The starting design is a 67-residue minibinder whose two helices and connecting loop lie across strands and loops of a DUF4840 domain-containing protein from Bacteroides.

Target sequence: MLLSLCCFMSCNKDEDLFSRDEIQRFLFNMKDDYYGTVEVICRKDSLTLDTLKTVARSRDSLMFIMPLEPIAKMVSDKSVAQRLCDIGEITVTAGYEFLNATGETYTNFRLYPEDAIIYGGLGAPPTIRIVFSSLYDGRYEYYNQKNYISFNIAPAELWVNGEKYETFQVPYADKIVYHFEGETK

Starting binder: MSEERRKELEEILKVIEKGLYAVDKLISASPTRPHDPEGSKAQRHAYYAEYSDLFDAYKEVMELLKQ

The predicted pose of the binder on its target:
């Protein structure tokens, strides 16, 4: 973990875009618990929107609660879909890459979500791994005395017991996009 | 189907693919602006609809190529 973080920081674009001190200031400004909603676009047959209440937490990275039922509705295997529904939701952690900022009130960033893994066990249901698209951005803004965050997450692949099971990537399949937004209390 | 028609459909497919990638990029960069949440949502939904239309077209051309 520390070696991966150190490697990321040494390969980071902060010398080209932002200093280490600036990045720490962005993280400090964004550090909070956010309450809001998620809107999901499922493209199996048409544009589909689900708005669900959720929570996100920013520290050195972004943590958010992702409901799994929208993915379950998009998969073809009923047993995999049922397992996703039984789990219900999963916490995902994503790293930040800061793209631009205006003073201390606005920061635009790119997210790097870690794979979401639901482990199986001995004689248990299979291990499921969700891989995310790496090109999705977010925005932090301090406005009207509140912190606001919004960001998009797109599942790219679903893997079952180490084998790719579904794809949601352009142009091979319908797209599923989670749009999270939240504010501080 | 003629070979000329097949090549024409394949070129149309490439154009649609470029459109899908372009709209996906717009979707990825469509955050909510807290001072204009309704405008942000409207813009985001317009991009979703455009992607859906392009993907429907993509699927239609793929079906034609199977003939």
């Amino acid at each position: 973990m520390l070696l991966s973080l150190c490697c990321f920081m040494s390969c980071n674009k902060d010398e080209d875009l932002f200093s280490r001190d600036e990045i720490q200031r962005f993280l400090f400004n964004m550090k909070d618990d956010y309450y809001g909603t998620v809107e999901v676009i499922c493209r199996k047959d048409s544009l589909t929107l689900d708005t669900l209440k959720t929570v996100a937490r920013s520290r050195d990275s972004l943590m958010f609660i992702m409901p799994l039922e929208p993915i379950a509705k998009m998969v073809s295997d009923k047993s995999v879909a049922q397992r996703l529904c039984d789990i219900g939701e999963i916490t995902v952690t994503a790293g930040y890459e800061f793209l631009n900022a205006t003073g201390e009130t606005y920061t635009n960033f790119r997210l790097y979500p870690e794979d979401a893994i639901i482990y199986g066990g001995l004689g248990a249901p299979p291990t499921i791994r969700i891989v995310f698209s790496s090109l999705y951005d977010g925005r932090y803004e301090y406005y009207n005395q509140k912190n606001y965050i919004s960001f998009n997450i797109a599942p790219a692949e679903l893997w079952v017991n180490g084998e790719k099971y579904e794809t949601f990537q352009v142009p091979y399949a319908d797209k599923i996009v989670y749009h999270f937004e939240g504010e501080t209390k | 189907m003629s070979e000329e028609r097949r090549k024409e459909l394949e070129e149309i497919l490439k154009v649609i693919e470029k459109g899908l990638y372009a709209v996906d990029k717009l979707i990825s960069a469509s955050p909510t602006r807290p001072h204009d949440p309704e405008g942000s949502k409207a813009q985001r939904h317009a991009y979703y609809a455009e992607y859906s239309d392009l993907f429907d077209a993509y699927k239609e051309v793929m079906e034609l190529l199977k003939q």

All structures and binding outcomes here are computed, and none is measured. The binder's first helix reaches from target Pro171 to Asp137, its loop rests around target Tyr143 and Glu181, and its second helix runs back from target Glu39 toward Pro171. Below, substitutions are always in the binder, and the partners they touch are always in the target. Each trial is built on and compared with the incumbent, the best design so far.

Q: Lys25, in the first helix, has no stable target contact. Does K25R reduce predicted affinity?

A: No, it seems to increase, and K25R is carried forward. Arg25 finds no lasting partner either, so the contacts do not explain the gain.

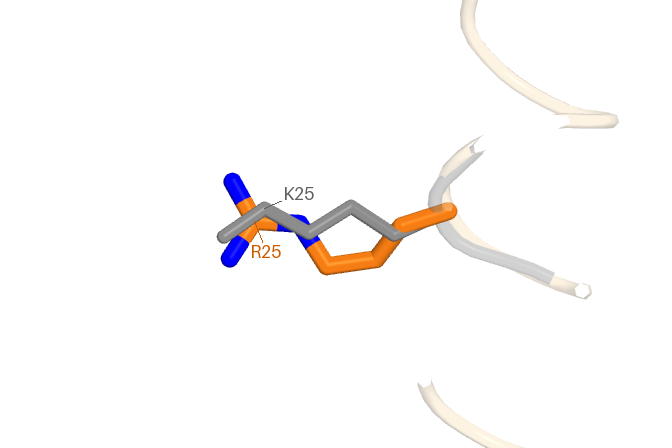
K25R, with the old side chain gray and the new one orange; target residues, blue in other close-ups, are too distant to be drawn. These views use one predicted model apiece and draw its polar contacts as dashes; a bond that most other predictions lack is treated as absent in the text.

Q: His35, in the loop, rests against target Tyr143. Is the predicted effect of H35F on affinity positive, negative, or null?

A: Essentially null, so His35 stays. Phenylalanine meets the same tyrosine, suggesting that this contact does not need histidine's polar atoms.

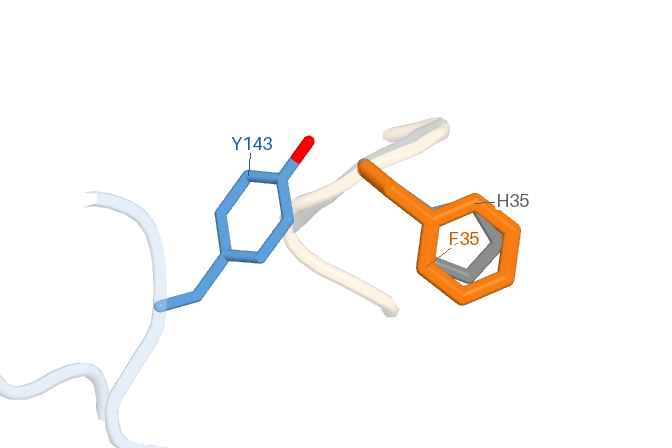
H35F beside target Tyr143.

Q: In the first helix, Leu20 touches target Pro171 and Tyr21 touches Val170. Do L20F and Y21H together compromise recognition?

A: Yes, predicted recognition suffers, and both are dropped. Both positions switch to target Tyr172, Phe20 by packing and His21 by a hydrogen bond. Leaving the nonpolar valine and proline may be the cost, though neither substitution can be blamed alone.

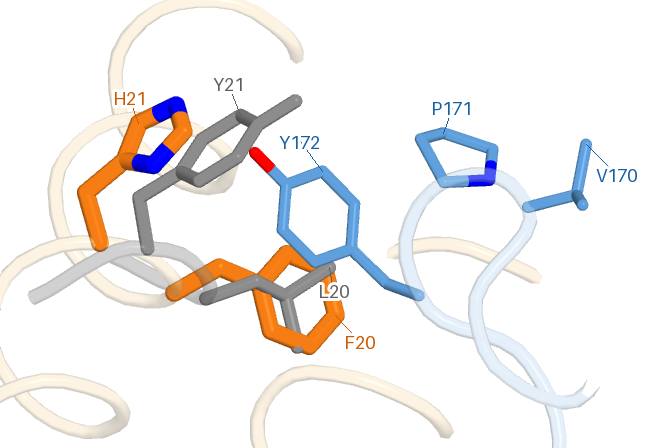
L20F and Y21H with target Val170, Pro171 and Tyr172.

Q: Ser28, late in the first helix, touches target Tyr136 and hydrogen-bonds to the Leu135 backbone, while its own backbone bonds to Asp137 and Asn152. With S28K, does the binder become less sticky?

A: Yes, it is predicted to be less sticky, and the incumbent stands. Lys28 keeps Tyr136 and Asp137 but loses the other two bonds, and binder Asp24 loses its bond to Tyr136. A long side chain probably fits poorly where the backbones come so close.

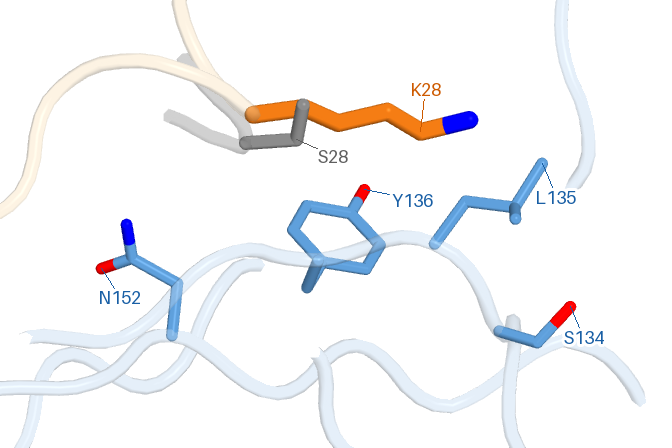
S28K with target Ser134, Leu135, Tyr136 and Asn152.

Q: Asp24, in the first helix, touches target Val170, hydrogen-bonds to Tyr136 and forms a salt bridge with Lys175. Arg44, in the second, pairs with target Glu39 and bonds to His179. How does D24E with R44Y stack up against the incumbent?

A: Roughly level in predicted binding, so neither is kept. Glu24 preserves the hydrogen bond and salt bridge, while Tyr44 lies against target Ile41, Val177 and His179. That packing may offset arginine's lost polar contacts.

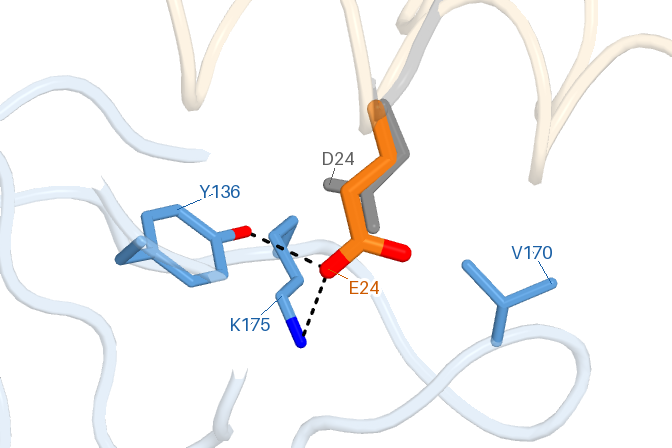
D24E with target Tyr136, Val170 and Lys175.

Q: Binder Ser28 sits against target Tyr136, bonded to Leu135, Asp137 and Asn152. Does S28F reduce predicted affinity?

A: Yes, it seems to fall sharply, and the variant is dropped. The ring contacts Leu135 and Tyr136, but the hydrogen bonds to Leu135 and Asn152 disappear. As with lysine, bulk is the likely problem.

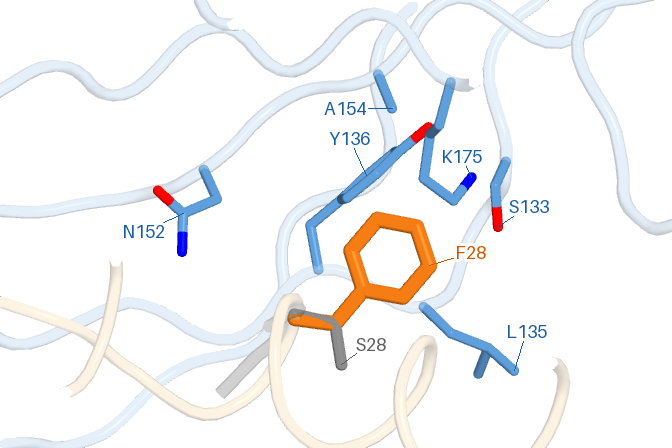
S28F among target residues including Leu135, Tyr136 and Asn152.

Q: Binder Arg44 forms a salt bridge with target Glu39 and leans on His179. Is the predicted effect of R44E positive, negative, or null?

A: Strongly negative, so Arg44 stays. The variant cannot be placed reliably on the target. Since neutral tyrosine is tolerated here alongside D24E, repulsion from Glu39 is a likelier cause than the missing salt bridge alone.

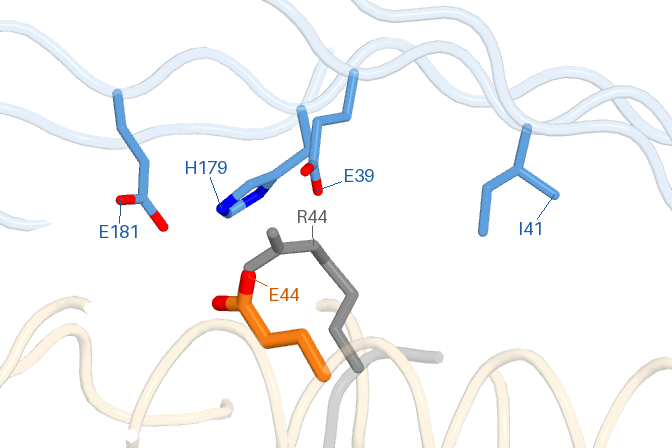
R44E with target Glu39, Ile41, His179 and Glu181.

Q: In the second helix, Tyr51 lies against target Val170 and Lys175, and Asp56 pairs with target Arg43. Do Y51G and D56Y together compromise recognition?

A: Yes, modelled recognition is compromised, and neither is kept. Gly51 only grazes Arg43, and Tyr56 trades the salt bridge for contact with target Asp45. Lost ring packing, lost charge pairing and glycine's flexibility within a helix could each contribute.

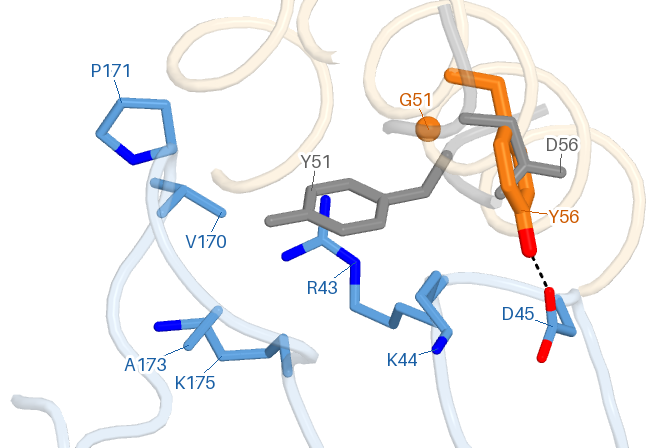
Y51G and D56Y with target residues including Arg43, Asp45, Val170 and Lys175.

Q: His45, in the second helix, touches and hydrogen-bonds to target Glu39. With H45K, does the binder become less sticky?

A: Yes, much less sticky in the prediction, so His45 stays. Despite a charge that could complement Glu39, Lys45 settles on no partner. The compact ring apparently positions a hydrogen bond that flexible lysine does not reproduce.

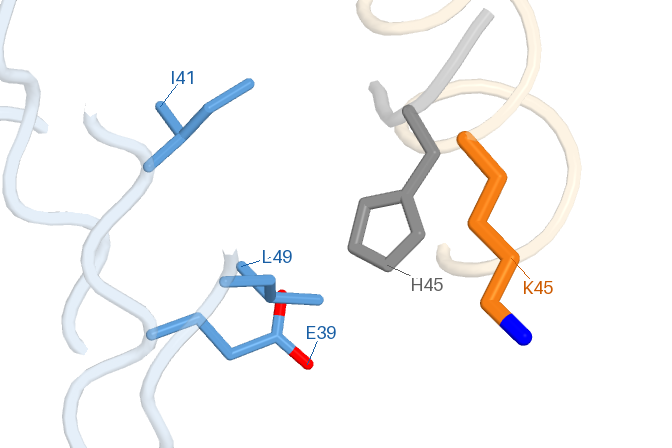
H45K with target Glu39, Ile41 and Leu49.

Q: Binder Ser28 bonds to the backbone of target Leu135 and touches Tyr136. How does S28G stack up against the incumbent?

A: Ahead of it on predicted binding, and S28G is carried forward. Glycine gives up those two contacts but keeps the backbone bonds to target Asp137 and Asn152. Binder Ser30 gains a backbone bond to Asn152, and Pro31 reaches target Gly138. Taken with lysine and phenylalanine, this suggests that close backbone approach matters more here than a side chain.

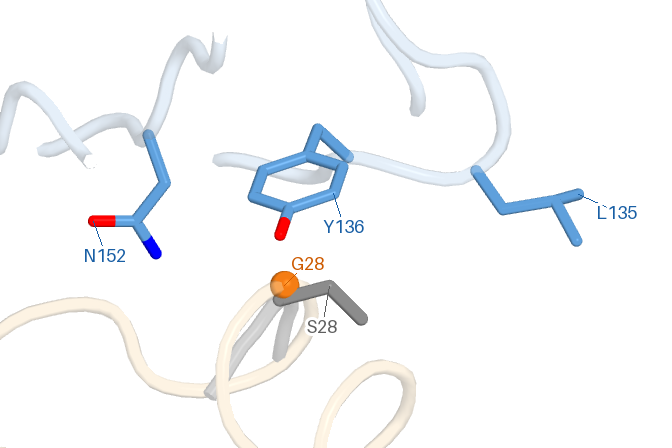
S28G with target Leu135, Tyr136 and Asn152.

Q: In this incumbent, Arg25 touches and hydrogen-bonds to target Leu135, pairs with Asp137 and sits near the like charge of Arg110. Does the reversal R25K reduce predicted affinity?

A: No, it seems steady, and Arg25 stays. Lys25 holds none of these contacts. Arginine's attractions and repulsion may roughly cancel, and its earlier advantage is not evident in this background.

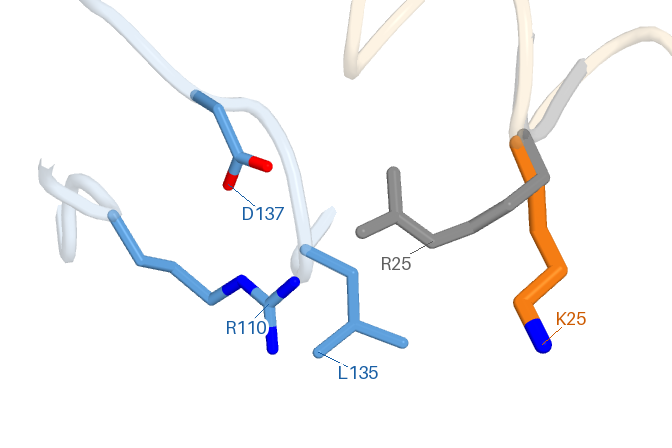
R25K with target Arg110, Leu135 and Asp137.

Q: His35 in the loop touches target Tyr143, and Ser52 in the second helix touches target Arg43. Is the predicted effect of H35V with S52A positive, negative, or null?

A: Positive, and both join the incumbent. Each keeps its partner, so the contacts explain little. Alanine may stabilize the helix, and valine may suit the tyrosine ring, but the trial cannot separate them.

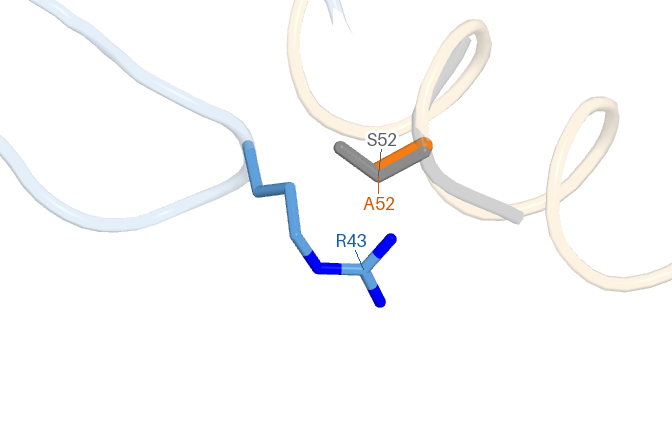
S52A beside target Arg43.

Q: Binder Asp24 bonds to target Tyr136, touches Val170 and pairs with Lys175. Does D24F compromise recognition?

A: Yes, predicted recognition is severely compromised, and Asp24 stays. No dependable bound arrangement emerges. Phenylalanine can supply neither the hydrogen bond nor the salt bridge, and its ring may crowd the site.

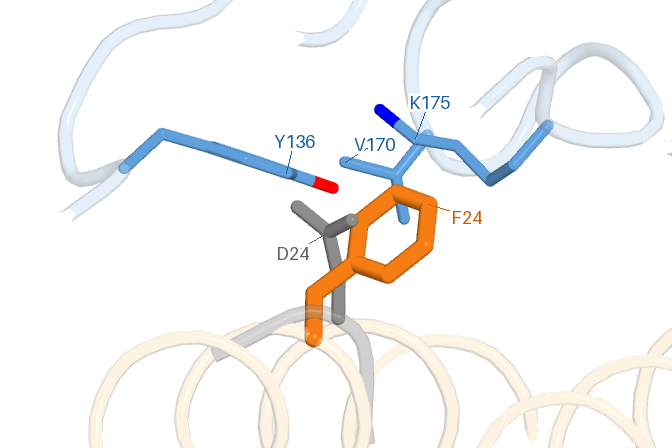
D24F laid onto the earlier design's pose, with target Tyr136, Val170 and Lys175.

Q: The same Asp24 links target Tyr136 and Lys175 through its carboxylate. With D24W, does the binder become less sticky?

A: Yes, it is predicted to be far less sticky, and the incumbent stands. Trp24 bonds to Tyr136 and reaches target Ile41 and Val177, but the salt bridge is gone and the binder shifts. With glutamate tolerated alongside R44Y, the site appears to prefer an acid to a bulky ring.

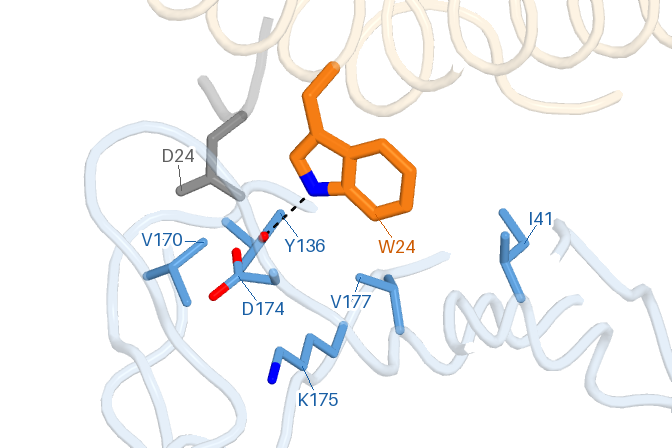
D24W with target residues including Ile41, Tyr136, Lys175 and Val177.

Q: Binder Leu20 rests on target Pro171, while binder His45 bonds to Glu39 and touches Ile41. How does L20K with H45R stack up against the incumbent?

A: Behind it on predicted binding, so both are dropped. Lys20 adds a bond to the Pro171 backbone, and Arg45 forms salt bridges with target Glu39 and Asp45. However, position 45 leaves Ile41, and binder Tyr58 leaves Pro171. The new polar contacts, which compete with water, may not repay that lost packing.

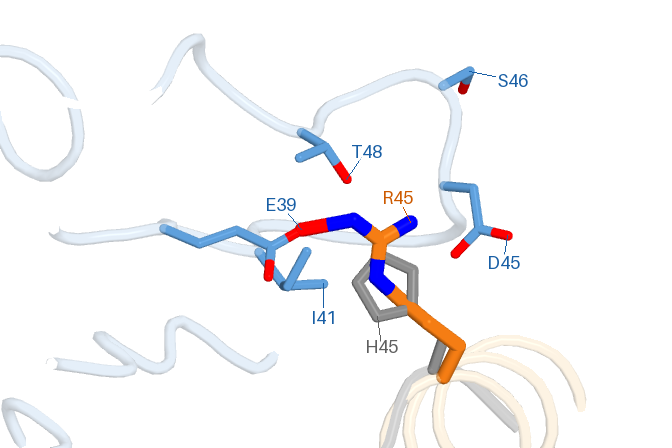
H45R with target residues including Glu39, Ile41 and Asp45.

Q: Tyr48, in the second helix, lies against target Ile41 and Val177. Does Y48M reduce predicted affinity?

A: No, it seems to increase, and Y48M is carried forward. Met48 keeps both partners and adds target Cys42 and Lys175. Nearby, binder Lys41 replaces Arg44 in the salt bridge with target Glu39. A flexible nonpolar chain probably follows this patch more closely than a rigid ring.

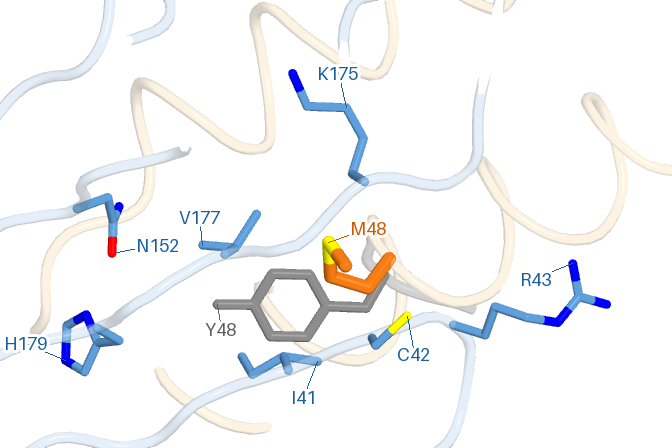
Y48M with target residues including Ile41, Cys42, Lys175 and Val177.

Q: Pro34, in the loop, nestles against target Glu141, Tyr143 and Tyr148. Is the predicted effect of P34M positive, negative, or null?

A: About null, so Pro34 stays. Met34 keeps these partners and adds a backbone hydrogen bond to Glu141, a gain perhaps balanced by losing proline's rigidity.

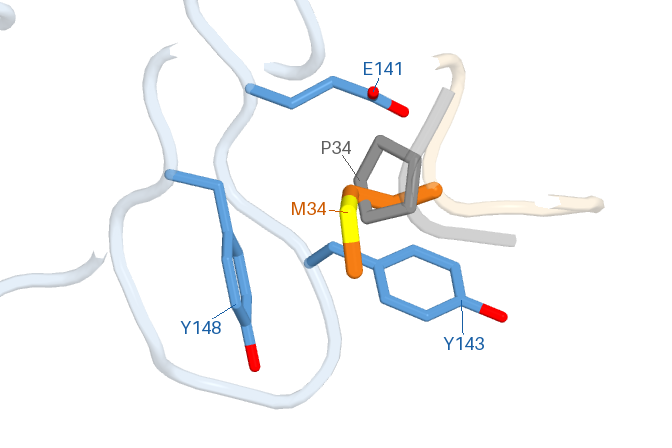
P34M with target Glu141, Tyr143 and Tyr148.

Q: Pro31, also in the loop, touches target Gly138, Arg139 and Ser150. Does P31Y compromise recognition?

A: Yes, computed recognition weakens, and Pro31 stays. Tyr31 instead contacts target Tyr136, Asn152, Val177 and His179, while binder Ile27 loses its backbone bond to Asn152. The larger ring probably disturbs the seating of the first helix.

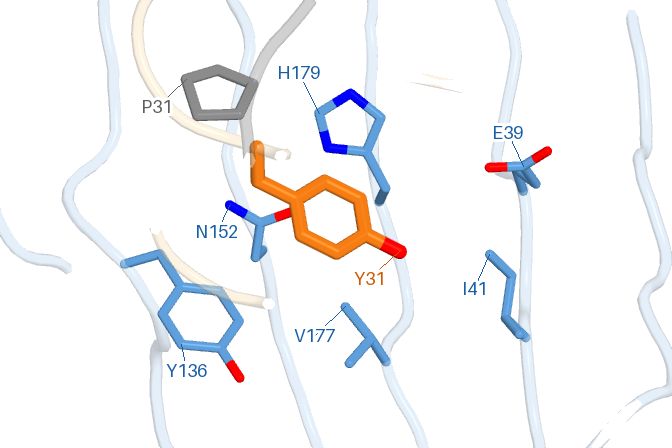
P31Y, with the old binder laid onto the new pose, among target residues including Tyr136, Asn152, Val177 and His179.

The best design overall carries K25R, S28G, H35V, Y48M and S52A. It is predicted to bind far better than the start, with a confidently modelled interface.

Final binder: MSEERRKELEEILKVIEKGLYAVDRLIGASPTRPVDPEGSKAQRHAYMAEYADLFDAYKEVMELLKQ

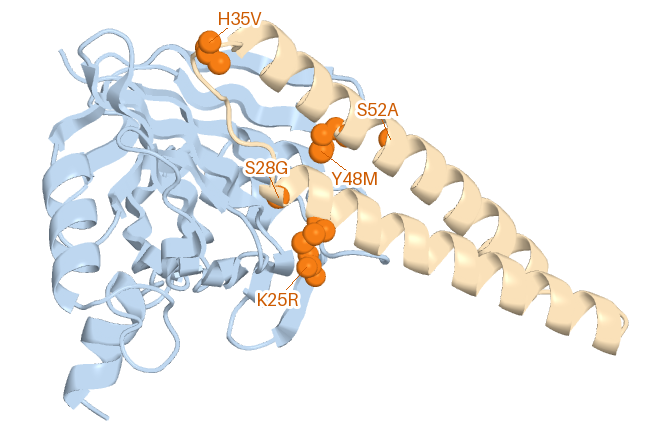
The final complex, with the target pale blue, the binder pale orange and side chains that differ from the start as orange spheres.

Against this target, the predictions favor a first helix that ends tight against target Asp137 and Asn152, with glycine at binder position 28 and a compact proline at 31. They favor an acid at 24 for target Tyr136 and Lys175, histidine at 45 for Glu39, and flexible, nonpolar methionine at 48 for Ile41 and Val177.

Paired trials give less direct support for keeping binder Leu20, Tyr21 and Tyr51 around target Val170 and Pro171, Ala52 and Asp56 against target Arg43, and Val35 against target Tyr143. Binder positions 25, 34 and 35 each tolerate more than one side chain. The predictions argue most strongly against a bulky ring at 24 or 28, an acid at 44 beside target Glu39, and lysine at 45.